# A small helical binder meets a DUF4864 domain

Look first at a tyrosine. It sits in a loop of our target, a DUF4864 domain-containing protein from Rhodobacterales, between a largely nonpolar helical surface and the edge of a strand. Its ring offers a surface to lean on, and its hydroxyl can make a hydrogen bond.

Here is the target: MRNLISARAFSLVVALALAGPAAAQQAEIAETIQRQMDAFLAEDEGAAFGFASPGIQGLFGTPENFGRMVRDGYPMVWSPGDVRFGKLAERGGLWVQNVYVSDAAGAPHLLEYTMEQIDGRWCIAGVRILEMPEAAV

And here is our starting binder, 69 residues long: DRKEKLYQYFMEMMERAVREGASEEELEQALEYFGEVFGDIDVDELEDYFREQGFEDFEDFIEYLRRNR

Computed backbone of the complex, before any changes:
Amino acid sequence: MRNLISARAFSLVVALALAGPAAAQQAEIAETIQRQMDAFLAEDEGAAFGFASPGIQGLFGTPENFGRMVRDGYPMVWSPGDVRFGKLAERGGLWVQNVYVSDAAGAPHLLEYTMEQIDGRWCIAGVRILEMPEAAV
Amino acid sequence: DRKEKLYQYFMEMMERAVREGASEEELEQALEYFGEVFGDIDVDELEDYFREQGFEDFEDFIEYLRRNR
């Protein structure tokens, strides 16, 4: 009696563990993007800069230069409203995450975030503004 | 307006790189990388912006920076 119950419970645990890696990866990517947006909302340019890839950090040199670029070039990232994560796909050895975000005026935007994993940490390596599709995932 | 500010930031980044001794190959890689990082920016549009600023092309802009570092 007891052994049969334990075997069935053990099987359920194994099945759940096998399903986890892809969902865990998307959750980590989404959390990284959310943390950078939260840093922008807190006006913490240093923290926001820390989520950028080493390439972006080298390109802008300082958190202040990076923050000015985001404020002027991507205001929906600088001051995001509602955020929702869409499709995640692998492209060219990097991961691209669709992000639906409202700006300060409530207007919707679709962004494509290019994500890079370095030493086990996810970093933002690029961003592109997309046109809203007819049907989004 | 938004894109013009991004182009201005790119020009500032190139000025810093030239001042720090970046090679021509490194500057060209930075141009390509800028287009990858900001995927809604077309490199041809960025080159048009250089011409609007009085430079013939990217190489002409870089030569100007090296003469004036």

Every structure and every change in binding here comes from a computer prediction, with nothing measured at the bench.

That tyrosine is the target's Tyr74, and the binder approaches it and its neighbors with two helices and a loop. Replacements are always in the binder. We compare each design with the best so far, the reference, and carry its replacements forward only when it becomes the new reference.

## The strand edge and the helical surface

We begin with Gly39 to Asp, in the binder's loop. The glycine hydrogen-bonds, backbone to backbone, with target Val127. What happens to predicted binding is that it goes down. The complex no longer has a reliable arrangement. Glycine permits backbone angles that other residues resist, and reaching the strand may require them.

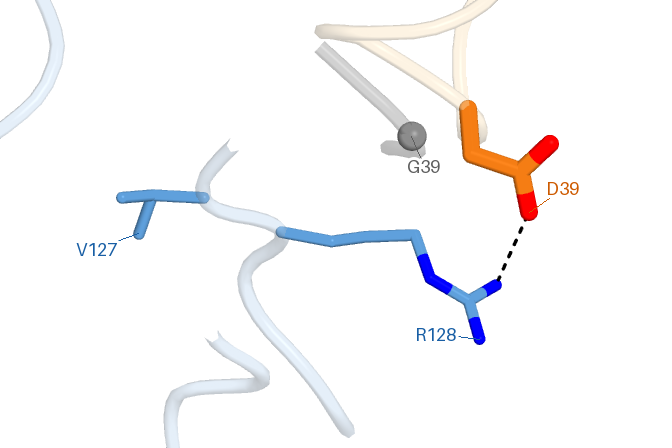
Gly39 to Asp near target Val127 and Arg128, with the old residue gray, the new one orange and target residues blue. These views use one predicted model apiece and draw its polar contacts as dashes; only those that persist from model to model count as bonds in the text.

Now take Tyr9 to Ile with Val37 to Ala. Tyr9 lies against target Arg68 and Met69; Val37 touches target Ile56 and makes a backbone hydrogen bond to Val127. Predicted binding improves, and this design becomes the reference. Ile9 keeps the tyrosine's partners, and Ala37 keeps the hydrogen bond but lets go of Ile56. Binder Phe34 now reaches target Met69, and binder Phe38 reaches Val127. Smaller side chains may let their neighbors settle in, though we cannot credit either replacement separately.

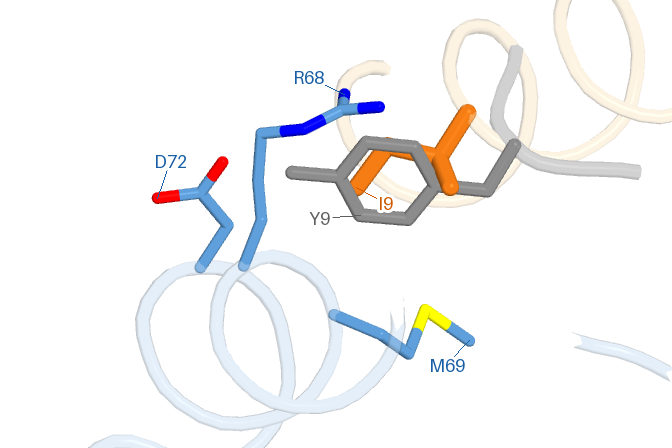
Tyr9 to Ile beside target Arg68, Met69 and Asp72.

Next come Met13 to Glu and Asp40 to Arg. Met13 rests on target Leu59 and Phe60, while Asp40 hydrogen-bonds to target Tyr74 and touches Ile129. The expected effect on affinity is severely detrimental. No dependable complex emerges. Burying a charge against leucine and phenylalanine is costly, and arginine cannot accept a hydrogen bond as aspartate does, so either could be responsible.

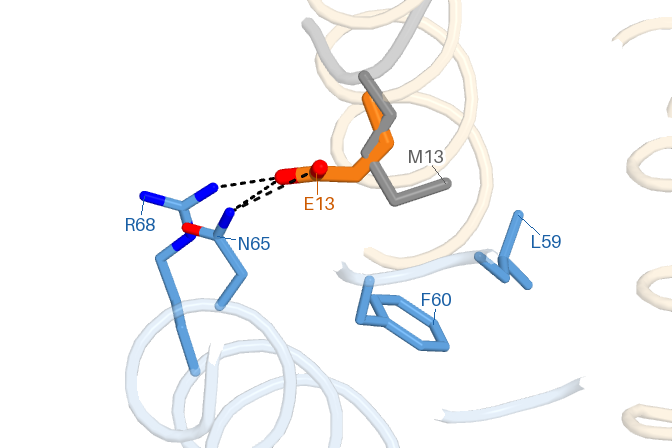
Met13 to Glu near target Leu59, Phe60, Asn65 and Arg68.

Consider Phe34 to Leu with Phe38 to Met. The first ring touches target Leu59 and Met69; the second, target Phe60, Met69, Tyr74 and Val127. What happens to modelled binding is that it drops. Leu34 loses Met69, Met38 loses Val127, and binder Gly39 gives up its bond to the strand. Binder Phe10 picks up target Phe60, and Asp40 bonds to the target's Ile129 backbone, but these gains apparently fall short.

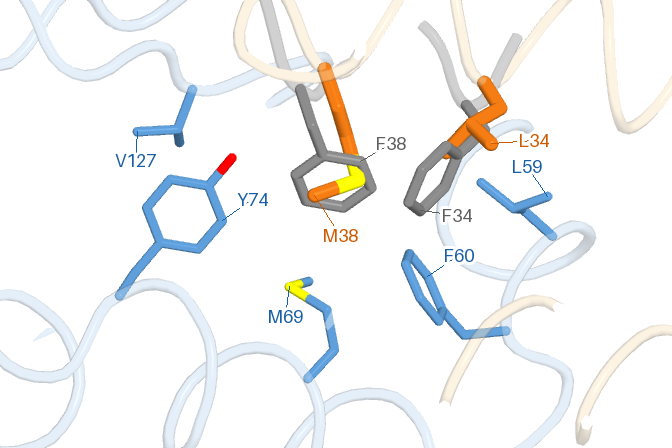
Phe34 to Leu and Phe38 to Met among target Leu59, Phe60, Met69, Tyr74 and Val127.

## The binder's loop and first helix

Here we pair Lys5 to Asp with Asp40 to Ala. Lys5 lies against target Asp72, and Asp40 has its hydrogen bond to target Tyr74. Predicted binding worsens sharply, and the binder's placement becomes uncertain. Asp5 would put one negative charge beside another, while alanine's side chain cannot hydrogen-bond at all. Both are plausible causes.

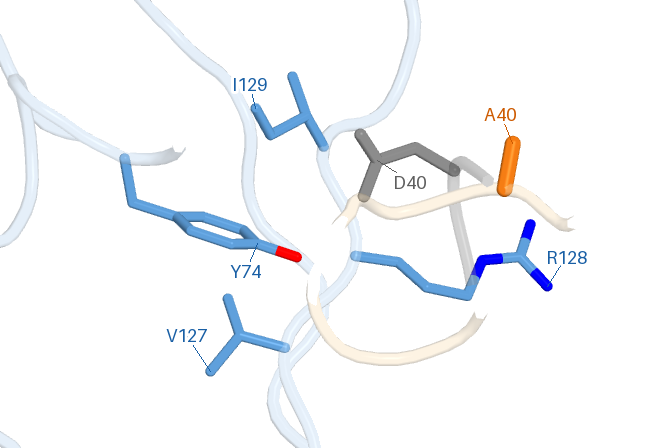
Asp40 to Ala beside target Tyr74, Val127, Arg128 and Ile129.

What about Leu6 to Ala with Asp40 to Glu? Leu6 covers target Met69 and Gly73, and Asp40 sits against target Tyr74 and Ile129. The computed effect on affinity is strongly detrimental, with no trustworthy structure to inspect. Glutamate keeps the charge, but its extra carbon may overshoot the tyrosine. Equally, alanine may leave a gap where the leucine sits.

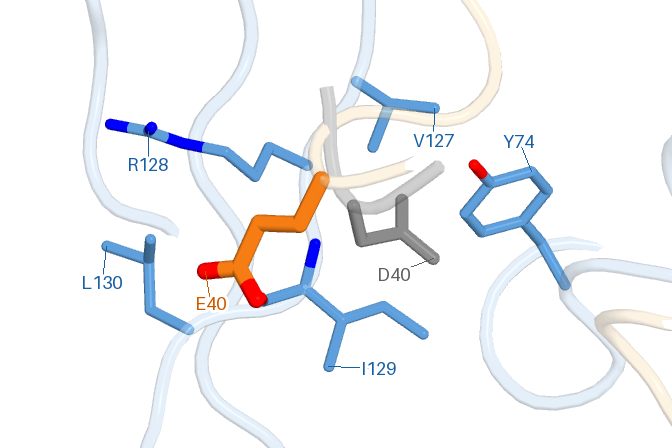
Asp40 to Glu, laid onto the reference's pose, near target Tyr74 and Val127 through Leu130.

Our next design has Glu12 to Pro and Phe38 to Tyr. Glu12 forms a salt bridge with target Arg68; Phe38 nestles among target Phe60, Met69, Tyr74 and Val127. What happens to predicted binding is that it falls a long way. The docking is unresolved. Proline removes the charge and tends to disrupt a helix, and tyrosine brings a hydroxyl into greasy surroundings. We cannot separate the two.

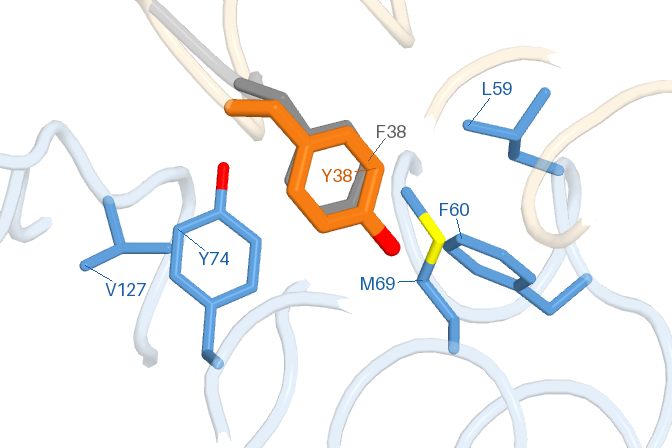
Phe38 to Tyr, laid onto the reference's pose, among target Leu59, Phe60, Met69, Tyr74 and Val127.

Then we have Lys5 to Met with Gly39 to Glu, changing the residues that meet target Asp72 and the target's Val127 backbone. Modelled binding worsens greatly, and no convincing complex forms. As with Asp39, an acidic side chain may not suit this spot in the loop. Losing the positive charge beside Asp72 could add to the cost.

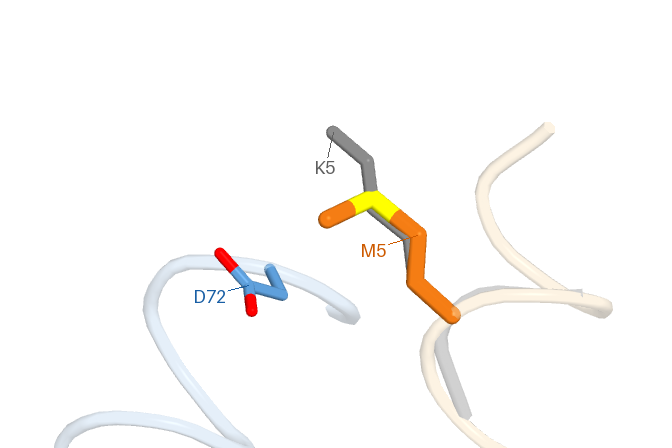
Lys5 to Met, laid onto the reference's pose, beside target Asp72.

## Around the target's Arg68 and Met69

Take Phe38 to Trp by itself, at the ring surrounded by target Phe60, Met69, Tyr74 and Val127. The expected effect on affinity is detrimental, and the binder has no clear seat. Tryptophan is still largely nonpolar, so the likeliest explanation is that its double ring is too big.

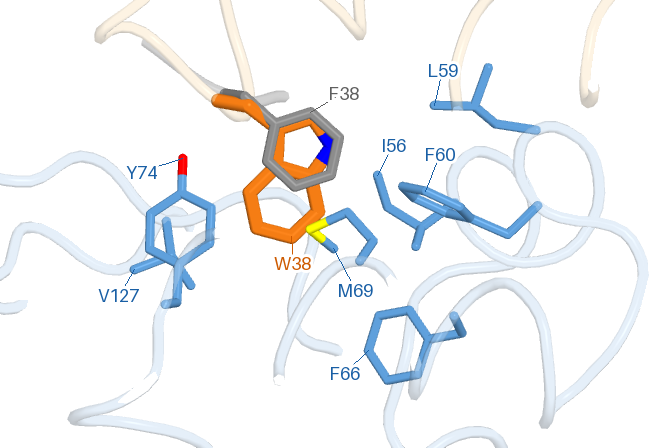
Phe38 to Trp among target Ile56, Leu59, Phe60, Phe66, Met69, Tyr74 and Val127.

Now Glu12 to Asn, alone, at the salt bridge with target Arg68. What happens to computed binding is that it goes down. Again the arrangement is in doubt. Asparagine is shorter and neutral, which suggests that polarity cannot stand in for a negative charge within reach of the arginine.

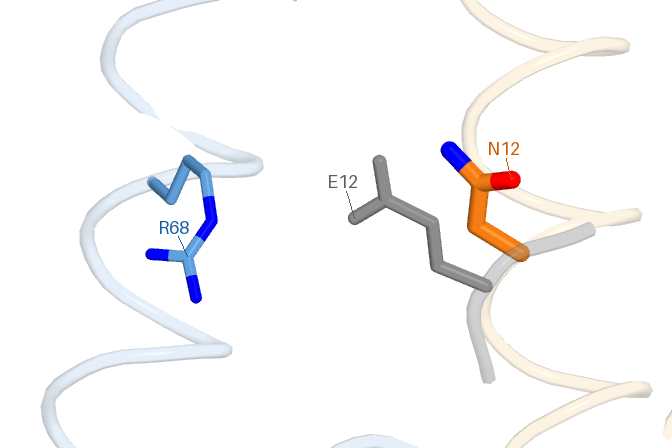
Glu12 to Asn opposite target Arg68.

We stay at that salt bridge for Glu12 to Arg. Predicted binding worsens. Arg12 finds no lasting partner, and binder residues 9, 34 and 38 lose target Arg68, Met69 and Val127, respectively, although Phe38 gains Ile56. Together with the asparagine result, this points to the lost charge pair, perhaps compounded here by repulsion.

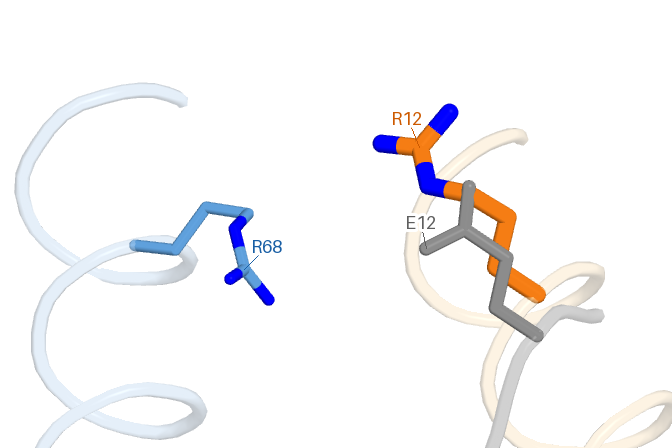
Glu12 to Arg opposite target Arg68.

## Around the target's Gly73 and Tyr74

This design combines Arg2 to Trp with Leu6 to Val. Arg2 hydrogen-bonds to the backbone of target Gly73, and Leu6 touches target Gly73 and Met69. The modelled effect on affinity is detrimental, and we get no reliable contacts to read. Tryptophan may be unable to reproduce arginine's bond, while valine is shorter than leucine and less comfortable in a helix.

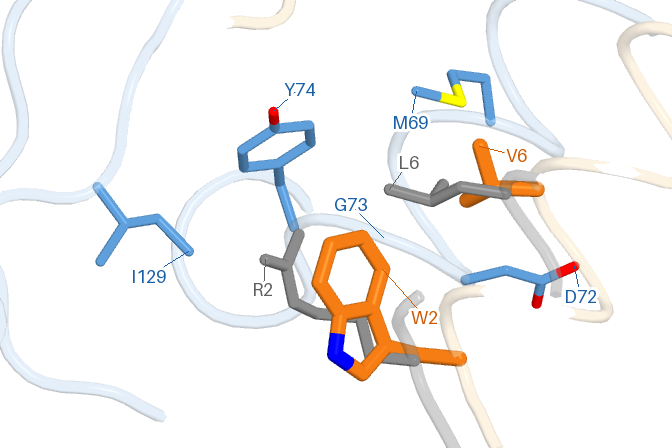
Arg2 to Trp and Leu6 to Val near target Met69, Asp72, Gly73, Tyr74 and Ile129.

Now consider Tyr33 to Gln with Phe38 to Leu. Tyr33 hydrogen-bonds to target Ser53 and touches Gly55 and Ile56; Phe38 contacts target Phe60, Met69, Tyr74 and Val127. What happens to predicted binding is that it goes up substantially, giving us a new reference.

Gln33 trades the tyrosine's partners for target Leu59, and Leu38 retains just Met69 and Tyr74. Meanwhile binder Phe34 switches from target Met69 to Phe60, and binder Asp40 gains a hydrogen bond to the target's Ile129 backbone. Shedding bulk may let the binder seat better, which would fit the tryptophan result. But the design with Met38 and Leu34 also sheds bulk and fares worse, so size is not everything, and neither replacement here earns the credit alone.

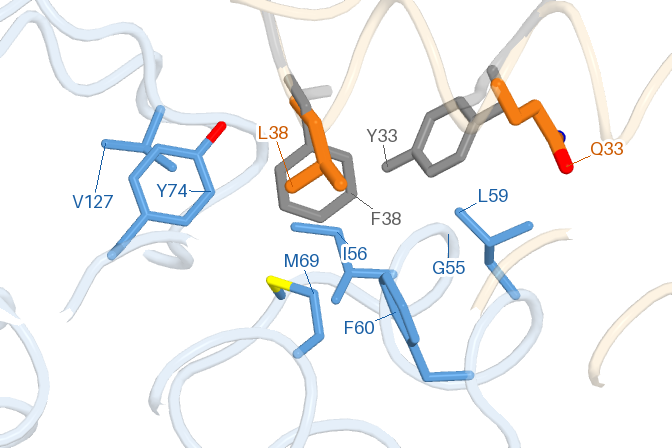
Tyr33 to Gln and Phe38 to Leu among target Gly55, Ile56, Leu59, Phe60, Met69, Tyr74 and Val127.

From there we try Arg2 to Lys with Leu6 to Phe. Both original residues touch target Gly73, and Arg2 also bonds to its backbone and reaches Ile129. Computed binding worsens dramatically, leaving the placement unsettled. Lysine keeps the charge but lacks arginine's reach and flat hydrogen-bonding group, and phenylalanine may crowd the target's backbone.

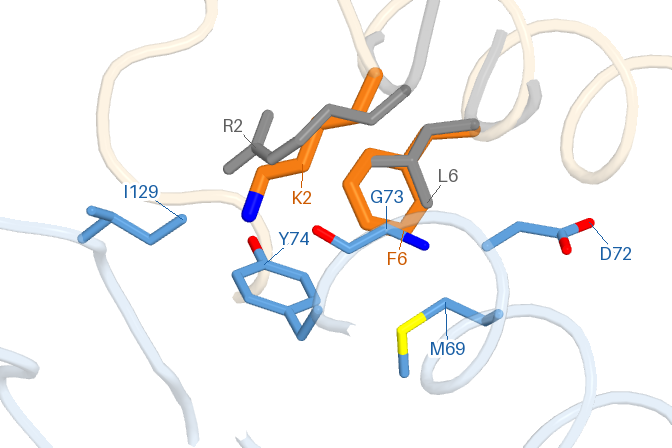
Arg2 to Lys and Leu6 to Phe, laid onto the reference's pose, near target Met69, Asp72, Gly73, Tyr74 and Ile129.

Next is Lys5 to His with Asp40 to Phe. Lys5 still meets target Asp72; Asp40 hydrogen-bonds to target Tyr74 and the Ile129 backbone, and touches Arg128. The predicted effect on affinity is heavily detrimental, with no credible docking. Phenylalanine can make neither bond, and histidine is mostly uncharged. Every design that changes Asp40 fares much worse, though always with a second replacement alongside.

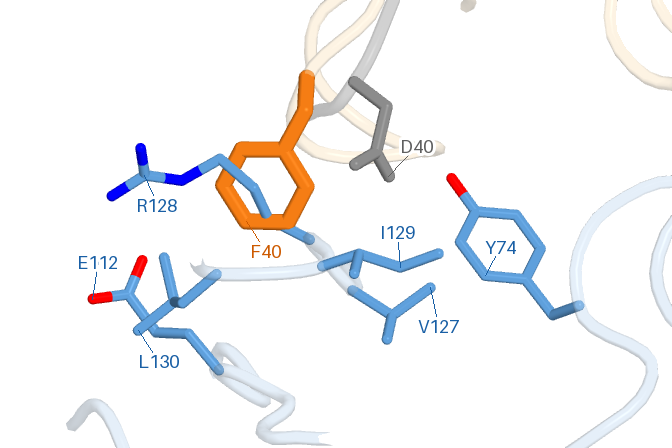
Asp40 to Phe, laid onto the reference's pose, near target Tyr74, Glu112 and Val127 through Leu130.

## The side facing the target's Leu59 and Phe60

Here is Met13 to Leu, where the methionine rests on target Leu59 and Phe60. What happens to modelled binding is that it goes up, and this becomes the reference. Leu13 has the same partners, so the contacts do not explain the gain. Perhaps a less flexible nonpolar side chain simply fits more snugly.

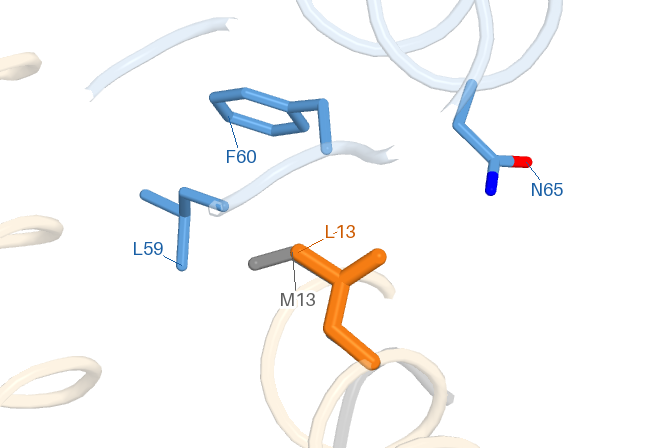
Met13 to Leu beside target Leu59, Phe60 and Asn65.

We return to Phe34 to Leu, this time alone, with the ring now lying across target Leu59 and Phe60. Predicted binding worsens. Leu34 keeps Leu59 but loses Phe60. Both designs with this leucine lose a partner here, suggesting that the position needs the ring's reach.

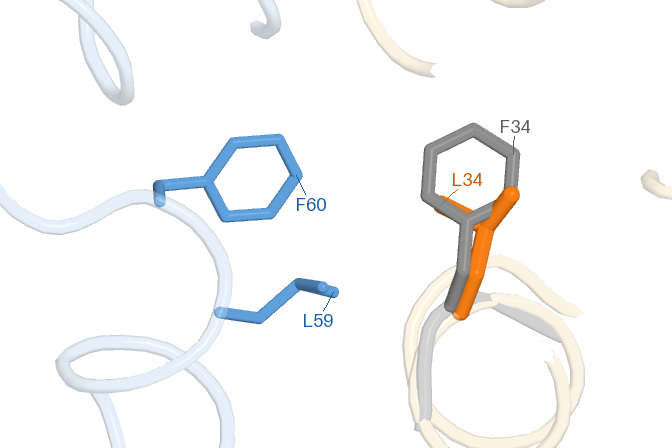
Phe34 to Leu against target Leu59 and Phe60.

Take Gln8 to Lys, at a first-helix position with no consistent target contact. As for an effect on affinity, essentially none is expected, and we keep the reference. The lysine finds no regular partner either, which is probably why its charge matters so little.

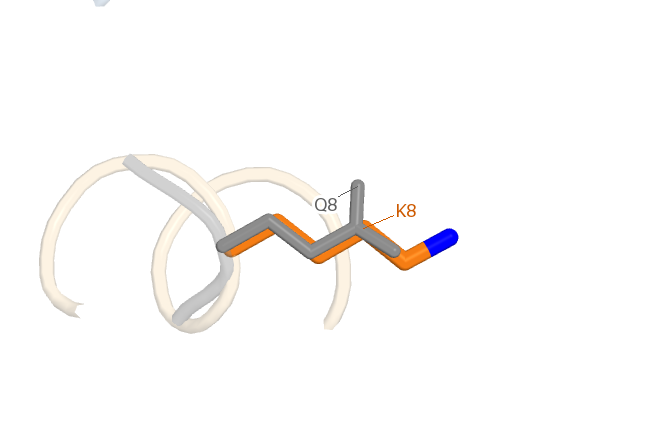
Gln8 to Lys, with no target residue near enough to draw.

And now Gln33 to Phe with Phe34 to Ser. Gln33 only grazes target Gly55 and Leu59, while Phe34 sits on target Leu59 and Phe60. What happens to predicted binding is that it goes down steeply. Phe33 settles against target Gly55, Ile56 and Leu59, but Ser34 merely brushes Leu59. A ring next door apparently cannot make up for the one removed, and bulk at 33 may carry its own cost.

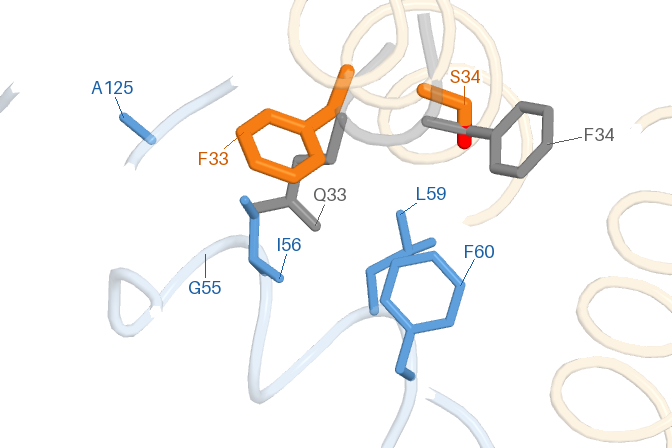
Gln33 to Phe and Phe34 to Ser near target Gly55, Ile56, Leu59, Phe60 and Ala125.

## The whole interface

Our best design carries Tyr9 to Ile, Met13 to Leu, Tyr33 to Gln, Val37 to Ala and Phe38 to Leu. It is predicted to bind far better than the start, and its interface is modelled with confidence.

Here is its sequence: DRKEKLYQIFMELMERAVREGASEEELEQALEQFGEALGDIDVDELEDYFREQGFEDFEDFIEYLRRNR

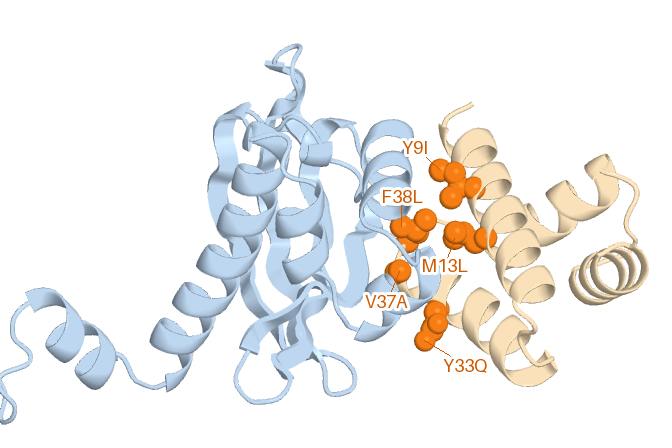
The final complex, with the target pale blue, the binder pale orange and side chains that differ from the start as orange spheres.

So what does this target want? The predictions favor a nonpolar center of moderate bulk: binder Ile9 on target Arg68 and Met69, Leu13 on target Leu59 and Phe60, and Leu38 on target Met69 and Tyr74. They favor an aromatic ring at binder position 34, reaching Phe60, with glutamine at 33 and alanine at 37, although those two, like Ile9 and Leu38, arrive in paired replacements.

Around that center, they favor Glu12 opposite target Arg68, and a binder loop that meets the strand: Ala37 and Gly39 bonding to the target's Val127 backbone, and Asp40 bonding to target Tyr74 and Ile129. They also favor keeping Arg2 and Leu6 at target Gly73 and Lys5 by target Asp72, though the case for these and for Asp40 rests on pairs. Above all, the predictions advise against tryptophan at binder position 38, an acidic side chain at 39, a smaller one at 34, and giving up the negative charge at 12.